Side-chain edits in a minibinder against acetate CoA-transferase

A loop phenylalanine, surrounded by binder side chains from two helices, marks the site on acetate CoA-transferase examined here. The target of this 63-residue minibinder offers mostly loops at this site, rich in aromatic rings. All structures are models, and every statement about binding rests on a prediction, with nothing measured.

Target sequence: MNKVVDIKTAIDKIRSGDSIMLGGFTNFGCPLHLLYELAKRPQVNNLTLISEDLGYGGLPYLQGPGRLFENEQVSKSITSFIGANPDANRLIFEKKLNVELVPQGTLTERIRAGGAGIGGFYTPTGVGTVAEEGKETKMINGKKHILELPLRANVALVKAYKADRQGNAIFKYTAANFNTVMATAADLVILEVEKLVEVGEIEPDQVQLPGIFIDNIVLAEEAIF

Starting binder sequence: PTREEMLEALNALFAKEAVKKGSLTEEEAQEKVDEVQALLDNGDLDDAEDLLARYWMKHVPGN

Structure prediction before any mutation:
Amino acid sequence: MNKVVDIKTAIDKIRSGDSIMLGGFTNFGCPLHLLYELAKRPQVNNLTLISEDLGYGGLPYLQGPGRLFENEQVSKSITSFIGANPDANRLIFEKKLNVELVPQGTLTERIRAGGAGIGGFYTPTGVGTVAEEGKETKMINGKKHILELPLRANVALVKAYKADRQGNAIFKYTAANFNTVMATAADLVILEVEKLVEVGEIEPDQVQLPGIFIDNIVLAEEAIF
Amino acid sequence: PTREEMLEALNALFAKEAVKKGSLTEEEAQEKVDEVQALLDNGDLDDAEDLLARYWMKHVPGN
Repeated sequence: MNKVVDIKTAIDKIRSGDSIMLGGFTNFGCPLHLLYELAKRPQVNNLTLISEDLGYGGLPYLQGPGRLFENEQVSKSITSFIGANPDANRLIFEKKLNVELVPQGTLTERIRAGGAGIGGFYTPTGVGTVAEEGKETKMINGKKHILELPLRANVALVKAYKADRQGNAIFKYTAANFNTVMATAADLVILEVEKLVEVGEIEPDQVQLPGIFIDNIVLAEEAIF
Repeated sequence: PTREEMLEALNALFAKEAVKKGSLTEEEAQEKVDEVQALLDNGDLDDAEDLLARYWMKHVPGN
């Protein structure tokens, strides 16, 4: 199977109603080329977005996932931070966007559980807050815990620094966090990379994300916002 | 905009958001901005981006 494809071929696989995991946070480690190609297709809508944040609106350089909200493509978000996104706030007020706020660490672990086939986990995080509402609880070692359920998605859009043609990837510095875990938790994984190399050019012990998780690779050498 | 210009914009936004959230005082935020800017001024863009990303993750996202 040829994993390296052009960006339009990869993004054509996304359908209205899909759930999308988007790697990175703010613009760091965010697959902006993939994201902006999706944003060019406003007819692909009613999406569920799973991301660390919703991006920033009103800034010419820092929109990231905010473009999907500007286009009204997202109807549900599962996120740890709404921030200063005026489009998201307007859509919430208009009842066009539903947001589930999840503490960042819990969000990461729910995704990891989804990738690992784990049916749920107990955590003391969120006890006594709105995050507890409607969830099963249990006393463990004298502390109240909330049962958190796993997260998976139809599609993950993730970014790495470099990959080989089989999708074995390495990340720059801090950017790996959400990208690696989200790649394990989706039915279709599309990887944006800055550099593409031949199989064998990445030392096995440097590989941070095994290529077996990757379905499509899009080379995007140009830095964008 | 160049990569350096993008990182400078993100550095300024980091300071505003960290102070707004209450995780840093204005003085603390400025210290971190200055560290990142020194790397940018020296042309160390990869190091600047990584340091800024670490500061952002620690001080801006709700966690």

The phenylalanine is target F28, initially met by L10 from binder helix 1 and by E49, L52, A53 and W56 from helix 3. Helix 1 also lies along target Y56, Y61, L62 and F225. Helix 3 runs from target K172, Y173 and T174 toward F25, E52 and F81. Every edit is in the binder, and each mutant is built on and compared with the template, the best design up to that point.

P61->M ranks better. The proline, at the end of helix 3, touches target E52, whereas methionine also reaches target D53 and F81. A longer, flexible side chain probably fills space beside the aromatic ring that proline cannot. This mutant becomes the template.

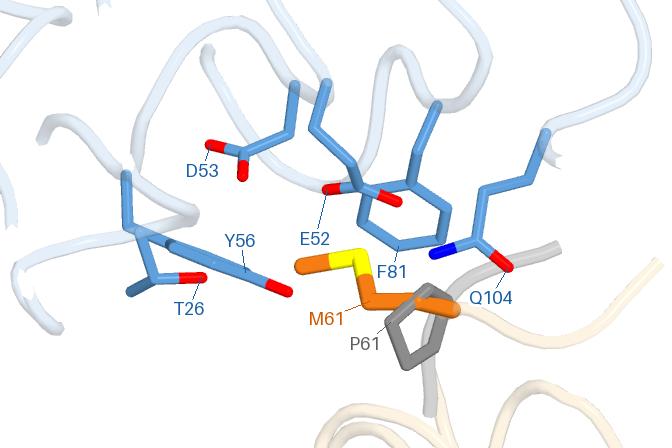
P61->M near target E52, D53 and F81, with the old side chain in gray, the new one in orange and target residues in blue. Each close-up shows one of several predicted models, with close polar atoms joined by dashes; some don't hold up in repeat predictions, and the text doesn't count them.

W56->F leaves computed binding about the same. The helix 3 tryptophan hydrogen-bonds to target T26 and rests against target T26, F28 and Y56, while phenylalanine keeps only F28. The hydrogen bond thus seems dispensable, although new contacts from binder P1, L13 and M57 may compensate. The template retains tryptophan.

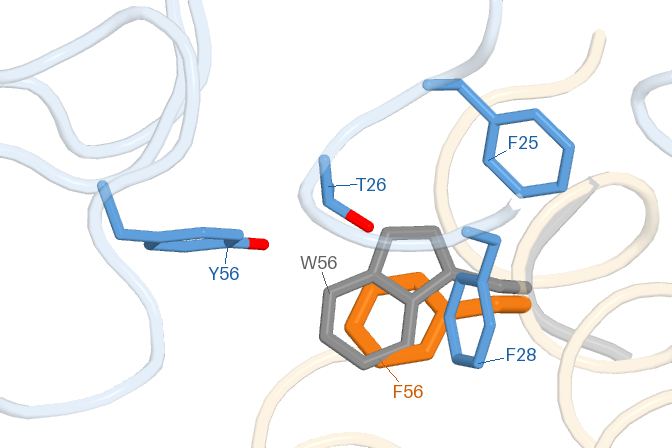
W56->F with target F25, T26, F28 and Y56.

W56->F + M57->R + M61->P is predicted to impair binding. F56 again keeps only target F28. Arginine stays against target F25, trading methionine's contact with Q104 for a hydrogen bond to the T174 backbone, and proline gives up target E52 and D53 and only grazes F81. Undoing the earlier gain at position 61 is a likely cost, and the share due to arginine is unknown.

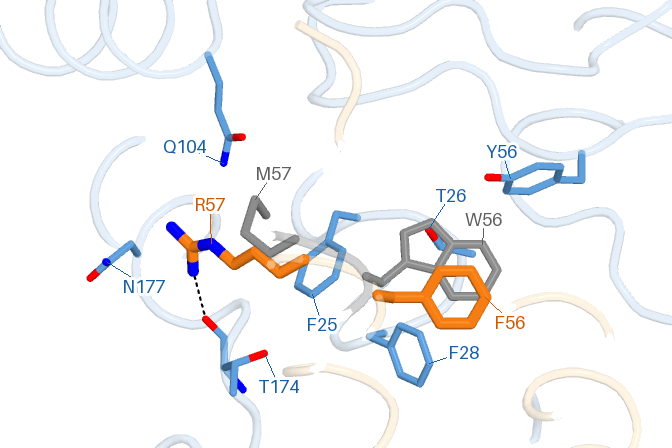
W56->F and M57->R among target F25, T26, F28, Q104 and T174.

L52->F + M61->F is predicted to be harmless, with no clear gain. In helix 3, F52 meets target F28 as leucine does, and F61 adds target F25 to methionine's partners. Elsewhere, contacts are both gained and lost. Both positions appear to have room for a ring, at least in combination, and the template is unchanged.

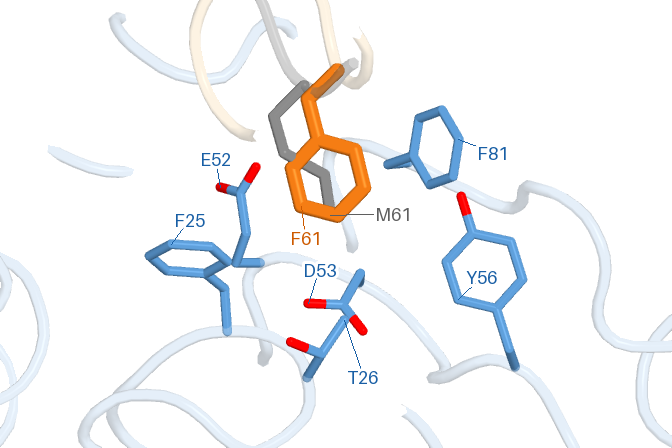
M61->F beside target F25, E52, D53 and F81.

With E49->D + N63->H, computed binding goes down. Aspartate preserves the charge at position 49 in helix 3 but, being a carbon shorter, hardly reaches target F28. At the binder's tail, histidine loses asparagine's hydrogen bond to the target S80 backbone and only brushes Q104. Either loss could be responsible.

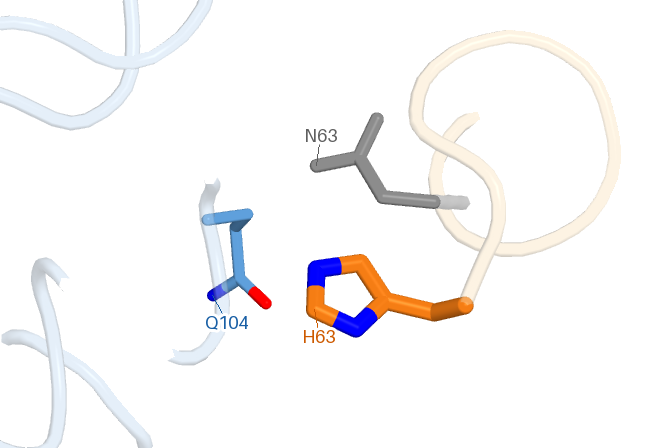
N63->H near target Q104, with the old binder laid onto the new pose.

L10->I + E17->D ranks worse. In helix 1, isoleucine keeps leucine's partners, target F28 and L62, and aspartate replaces glutamate's packing against target Y56 with a hydrogen bond to it. These contacts offer no clear explanation, though both new residues generally favor helices less than those they replace.

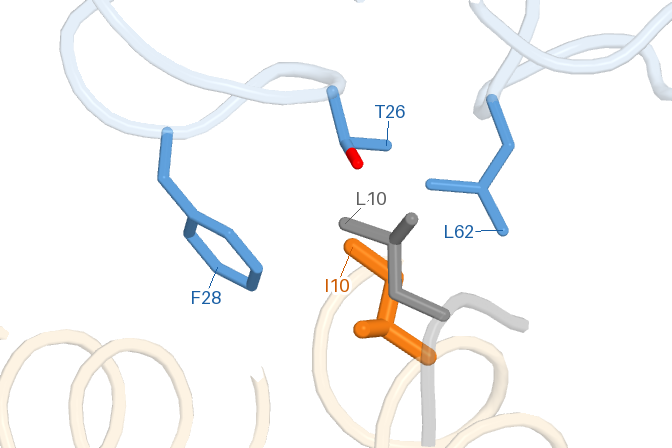
L10->I with target T26, F28 and L62.

R3->F + D50->W is predicted to diminish binding. Removing the arginine from helix 1 relieves a like-charge approach to target K172, but it also removes a contact with target F225, and phenylalanine finds no stable partner. In helix 3, tryptophan lies against target Y173 and T174 without aspartate's hydrogen bond to T174. Aromatic bulk brings no net benefit in this pair.

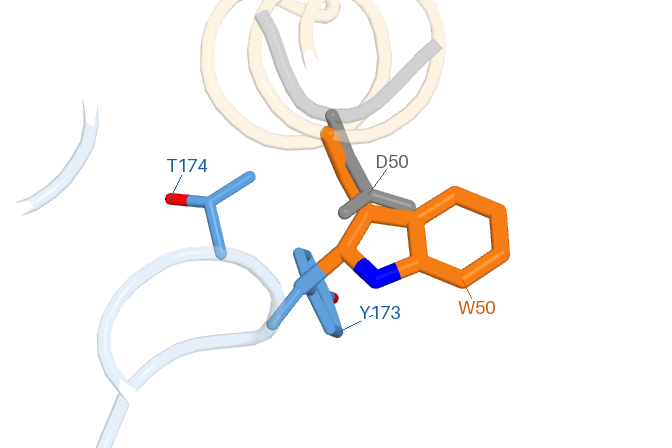
D50->W against target Y173 and T174.

M57->V is predicted to be harmful. Valine still touches target F25 but no longer reaches Q104. Along the same helix, binder A53 loses target T174, and binder M61 loses target D53 and F81. A short, beta-branched side chain may therefore unsettle this whole end of helix 3.

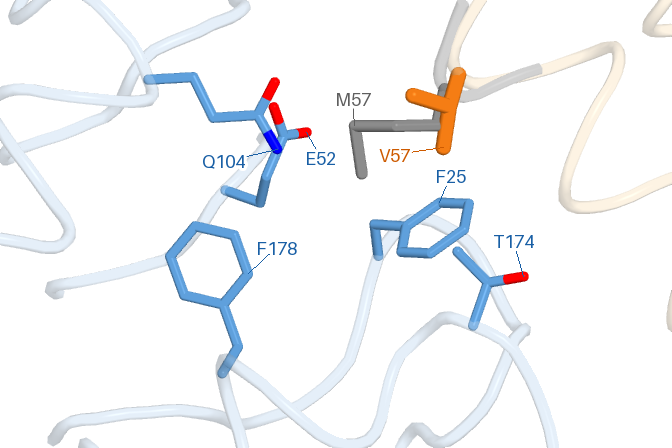
M57->V among target F25, E52, Q104, T174 and F178.

Computed binding falls with A53->E. The helix 3 alanine sits against target F28 and T174. Glutamate keeps these, adds F25 and A175, and hydrogen-bonds to T174 and the A175 backbone. However, the bonds from binder D50 to target T174 and from binder W56 to target T26 disappear. Despite its extra contacts, a large charged group probably fits poorly in this close space.

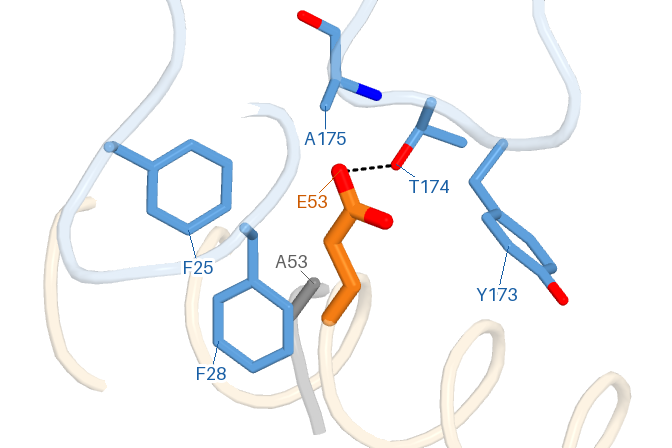
A53->E with target F25, F28, Y173, T174 and A175.

E49->L + A53->K ranks far worse. The template residues both touch target F28, and A53 also touches T174, but the mutant cannot be placed on the target with confidence, so its contacts are unknown. Crowding by lysine would agree with the glutamate result at position 53, although losing the acid at position 49 may also matter.

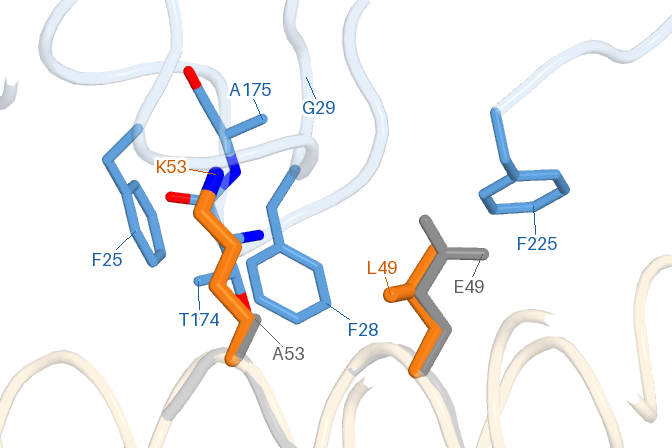
E49->L and A53->K near target F25, F28, T174 and F225, with the mutant laid onto the earlier design's pose.

E17->Q + D50->M is predicted to impair binding. Glutamine lies against target Y56 as glutamate does. Methionine keeps target Y173 but loses the hydrogen bond to T174, while binder A53 loses T174 and binder W56 its bond to target T26. Each edit removes a negative charge, and their effects cannot be separated here.

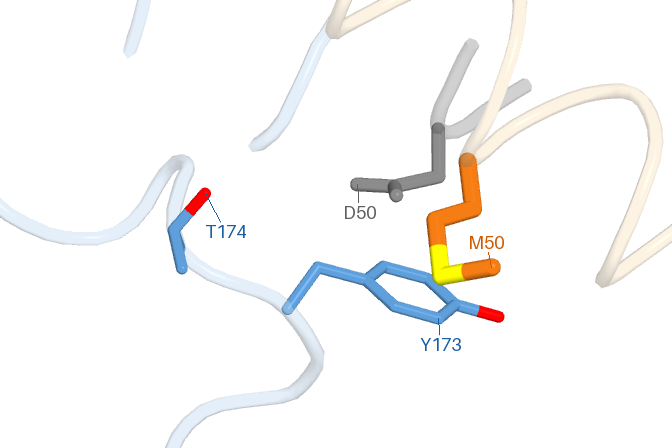
D50->M beside target Y173 and T174.

For D50->G + L52->Y, computed binding goes down. Glycine makes only marginal contact with target Y173 and has no side chain to bond with T174. Tyrosine exchanges leucine's contact with target F28 for a hydrogen bond to T26, and binder L10 also loses F28. Poorer coverage of that ring and a helix loosened by glycine are both plausible causes.

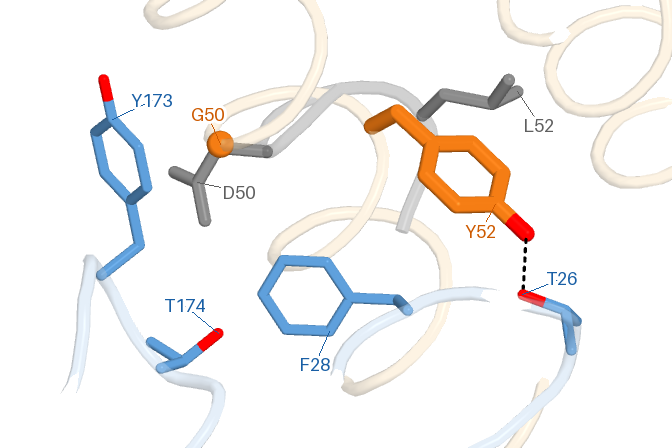
D50->G and L52->Y with target T26, F28, Y173 and T174.

L10->M + D50->A is predicted to boost binding. Methionine keeps target F28 and L62 and extends to T26 and F225, and binder E49 now meets F225 too. Alanine retains target Y173 without the T174 hydrogen bond, so losing that bond cannot by itself account for the earlier outcomes at position 50. The gain may come from methionine's reach, alanine's preference for helices, or both. The two edits enter the template.

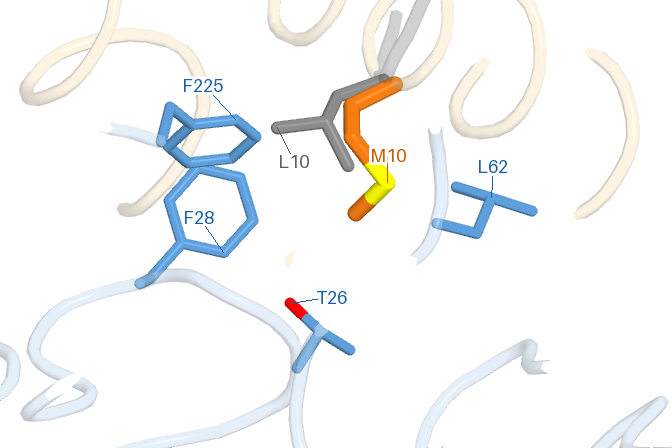
L10->M among target T26, F28, L62 and F225.

E17->Q, on its own, ranks worse. Glutamine actually makes fuller contact with target Y56 than glutamate does in this template, but binder L7, M10 and E49 all lose target F225. The local contacts do not explain the drop, which may reflect a shift in how the binder sits.

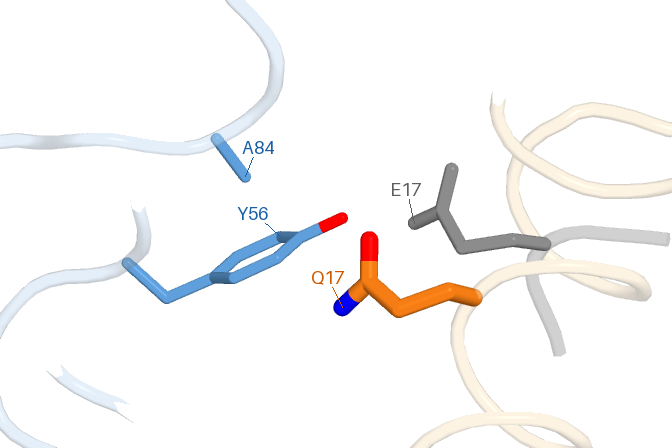
E17->Q near target Y56 and A84.

A53->P is predicted to diminish binding greatly. Proline keeps alanine's contact with target F28 and adds F25, yet binder L7, M10 and E49 again part from target F225. Proline lacks the backbone hydrogen that a mid-helix residue needs, so it probably distorts helix 3 where it crosses the center of the site.

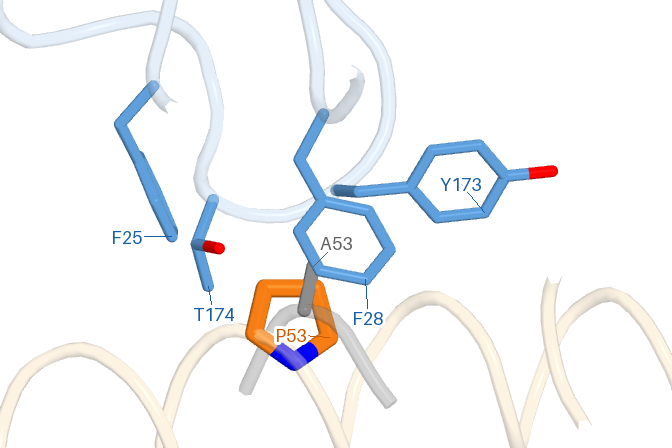
A53->P with target F25, F28, Y173 and T174.

Computed binding drops sharply with E49->R + M57->L. In the template, E49 touches target F28, Y173 and F225 and hydrogen-bonds to Y173, while M57 meets target F25 and Q104. The mutant yields no reliable bound model. Reversing the charge at so well-connected a position is a plausible cause, but leucine may contribute, since valine at position 57 also ranks worse.

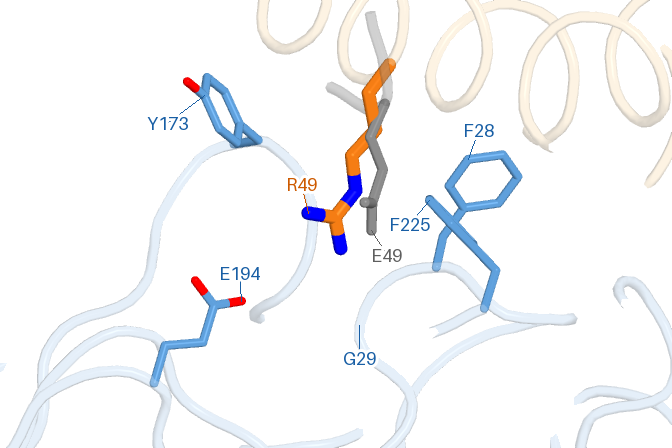
E49->R near target F28, G29, Y173, E194 and F225.

L13->I + L52->Q is predicted to be harmful. In helix 1, isoleucine contacts target L62 in place of leucine's partner, target Y56. Glutamine remains against target F28 but brings a polar amide to its ring. Binder L7, M10 and E49 once more lose target F225, suggesting a shifted fit that either edit could cause.

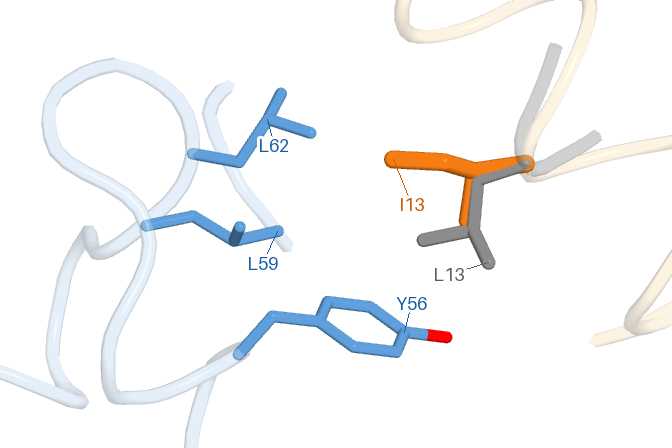
L13->I with target Y56, L59 and L62.

M6->N + A50->E + W56->F is predicted to improve binding. In helix 1, asparagine preserves methionine's contacts with target Y61 and F225 and adds a hydrogen bond to the F225 backbone. Glutamate keeps target Y173 and reaches T174, bonding to both its side chain and its backbone. Phenylalanine holds target F28 and Y56 while giving up F25 and T26. Because W56->F alone is neutral in an earlier template, the new hydrogen bonds are the likelier source of the gain, though no mutant isolates them. All three edits are kept.

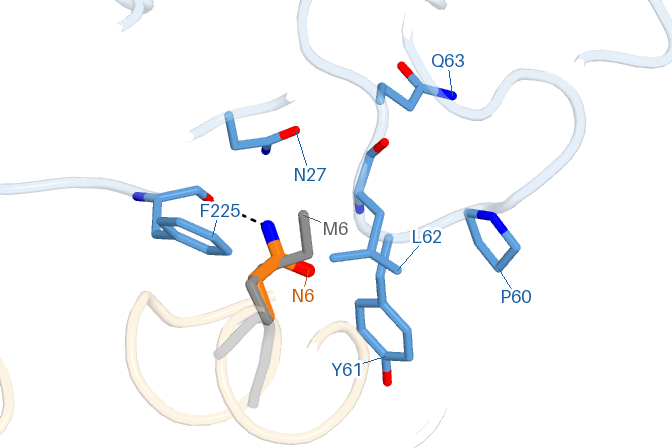
M6->N among target N27, Y61, L62 and F225.

This mutant is the best design overall. It carries M6->N + L10->M + D50->E + W56->F + P61->M relative to the start, ranks far better than the starting binder, and has a confidently predicted interface.

Final binder sequence: PTREENLEAMNALFAKEAVKKGSLTEEEAQEKVDEVQALLDNGDLDDAEELLARYFMKHVMGN

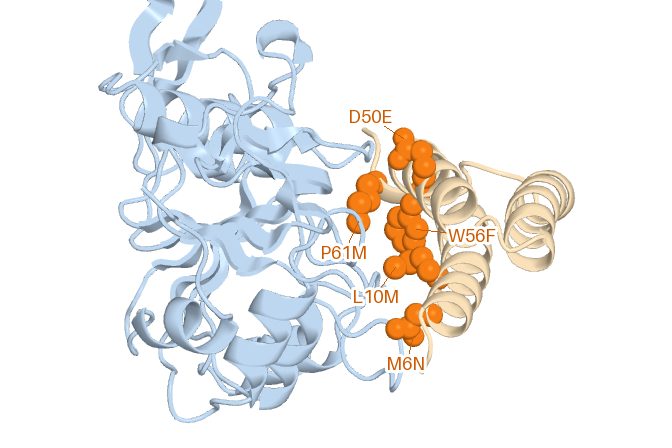
The final complex, with the target in pale blue, the binder in pale orange and side chains that differ from the start as orange spheres.

The predictions favor a binder that encloses target F28 with M10, E49, L52, A53 and an aromatic residue at position 56, where phenylalanine serves about as well as tryptophan. They also favor holding target F225 with binder R3, N6, L7, M10 and E49, since several mutants that rank worse loosen this cluster. Binder L13 and E17 lie against target Y56, and even the conservative E17->Q is disfavored. At the end of helix 3, long nonpolar side chains suit target F25 and F81: methionine at binder position 57, and methionine or perhaps phenylalanine at 61.

Polar groups are favored where they complement this packing, with binder N6 bonding to the target F225 backbone, E50 to target T174, and D46 pairing with target K172. Alanine is also accommodated at position 50. The support for N6, M10 and E50 comes only from combined edits, as does the case against replacing E49. The predictions argue against proline or bulky charged residues at binder position 53, valine at 57 and proline at 61, and they give little reward for new contacts that displace existing ones.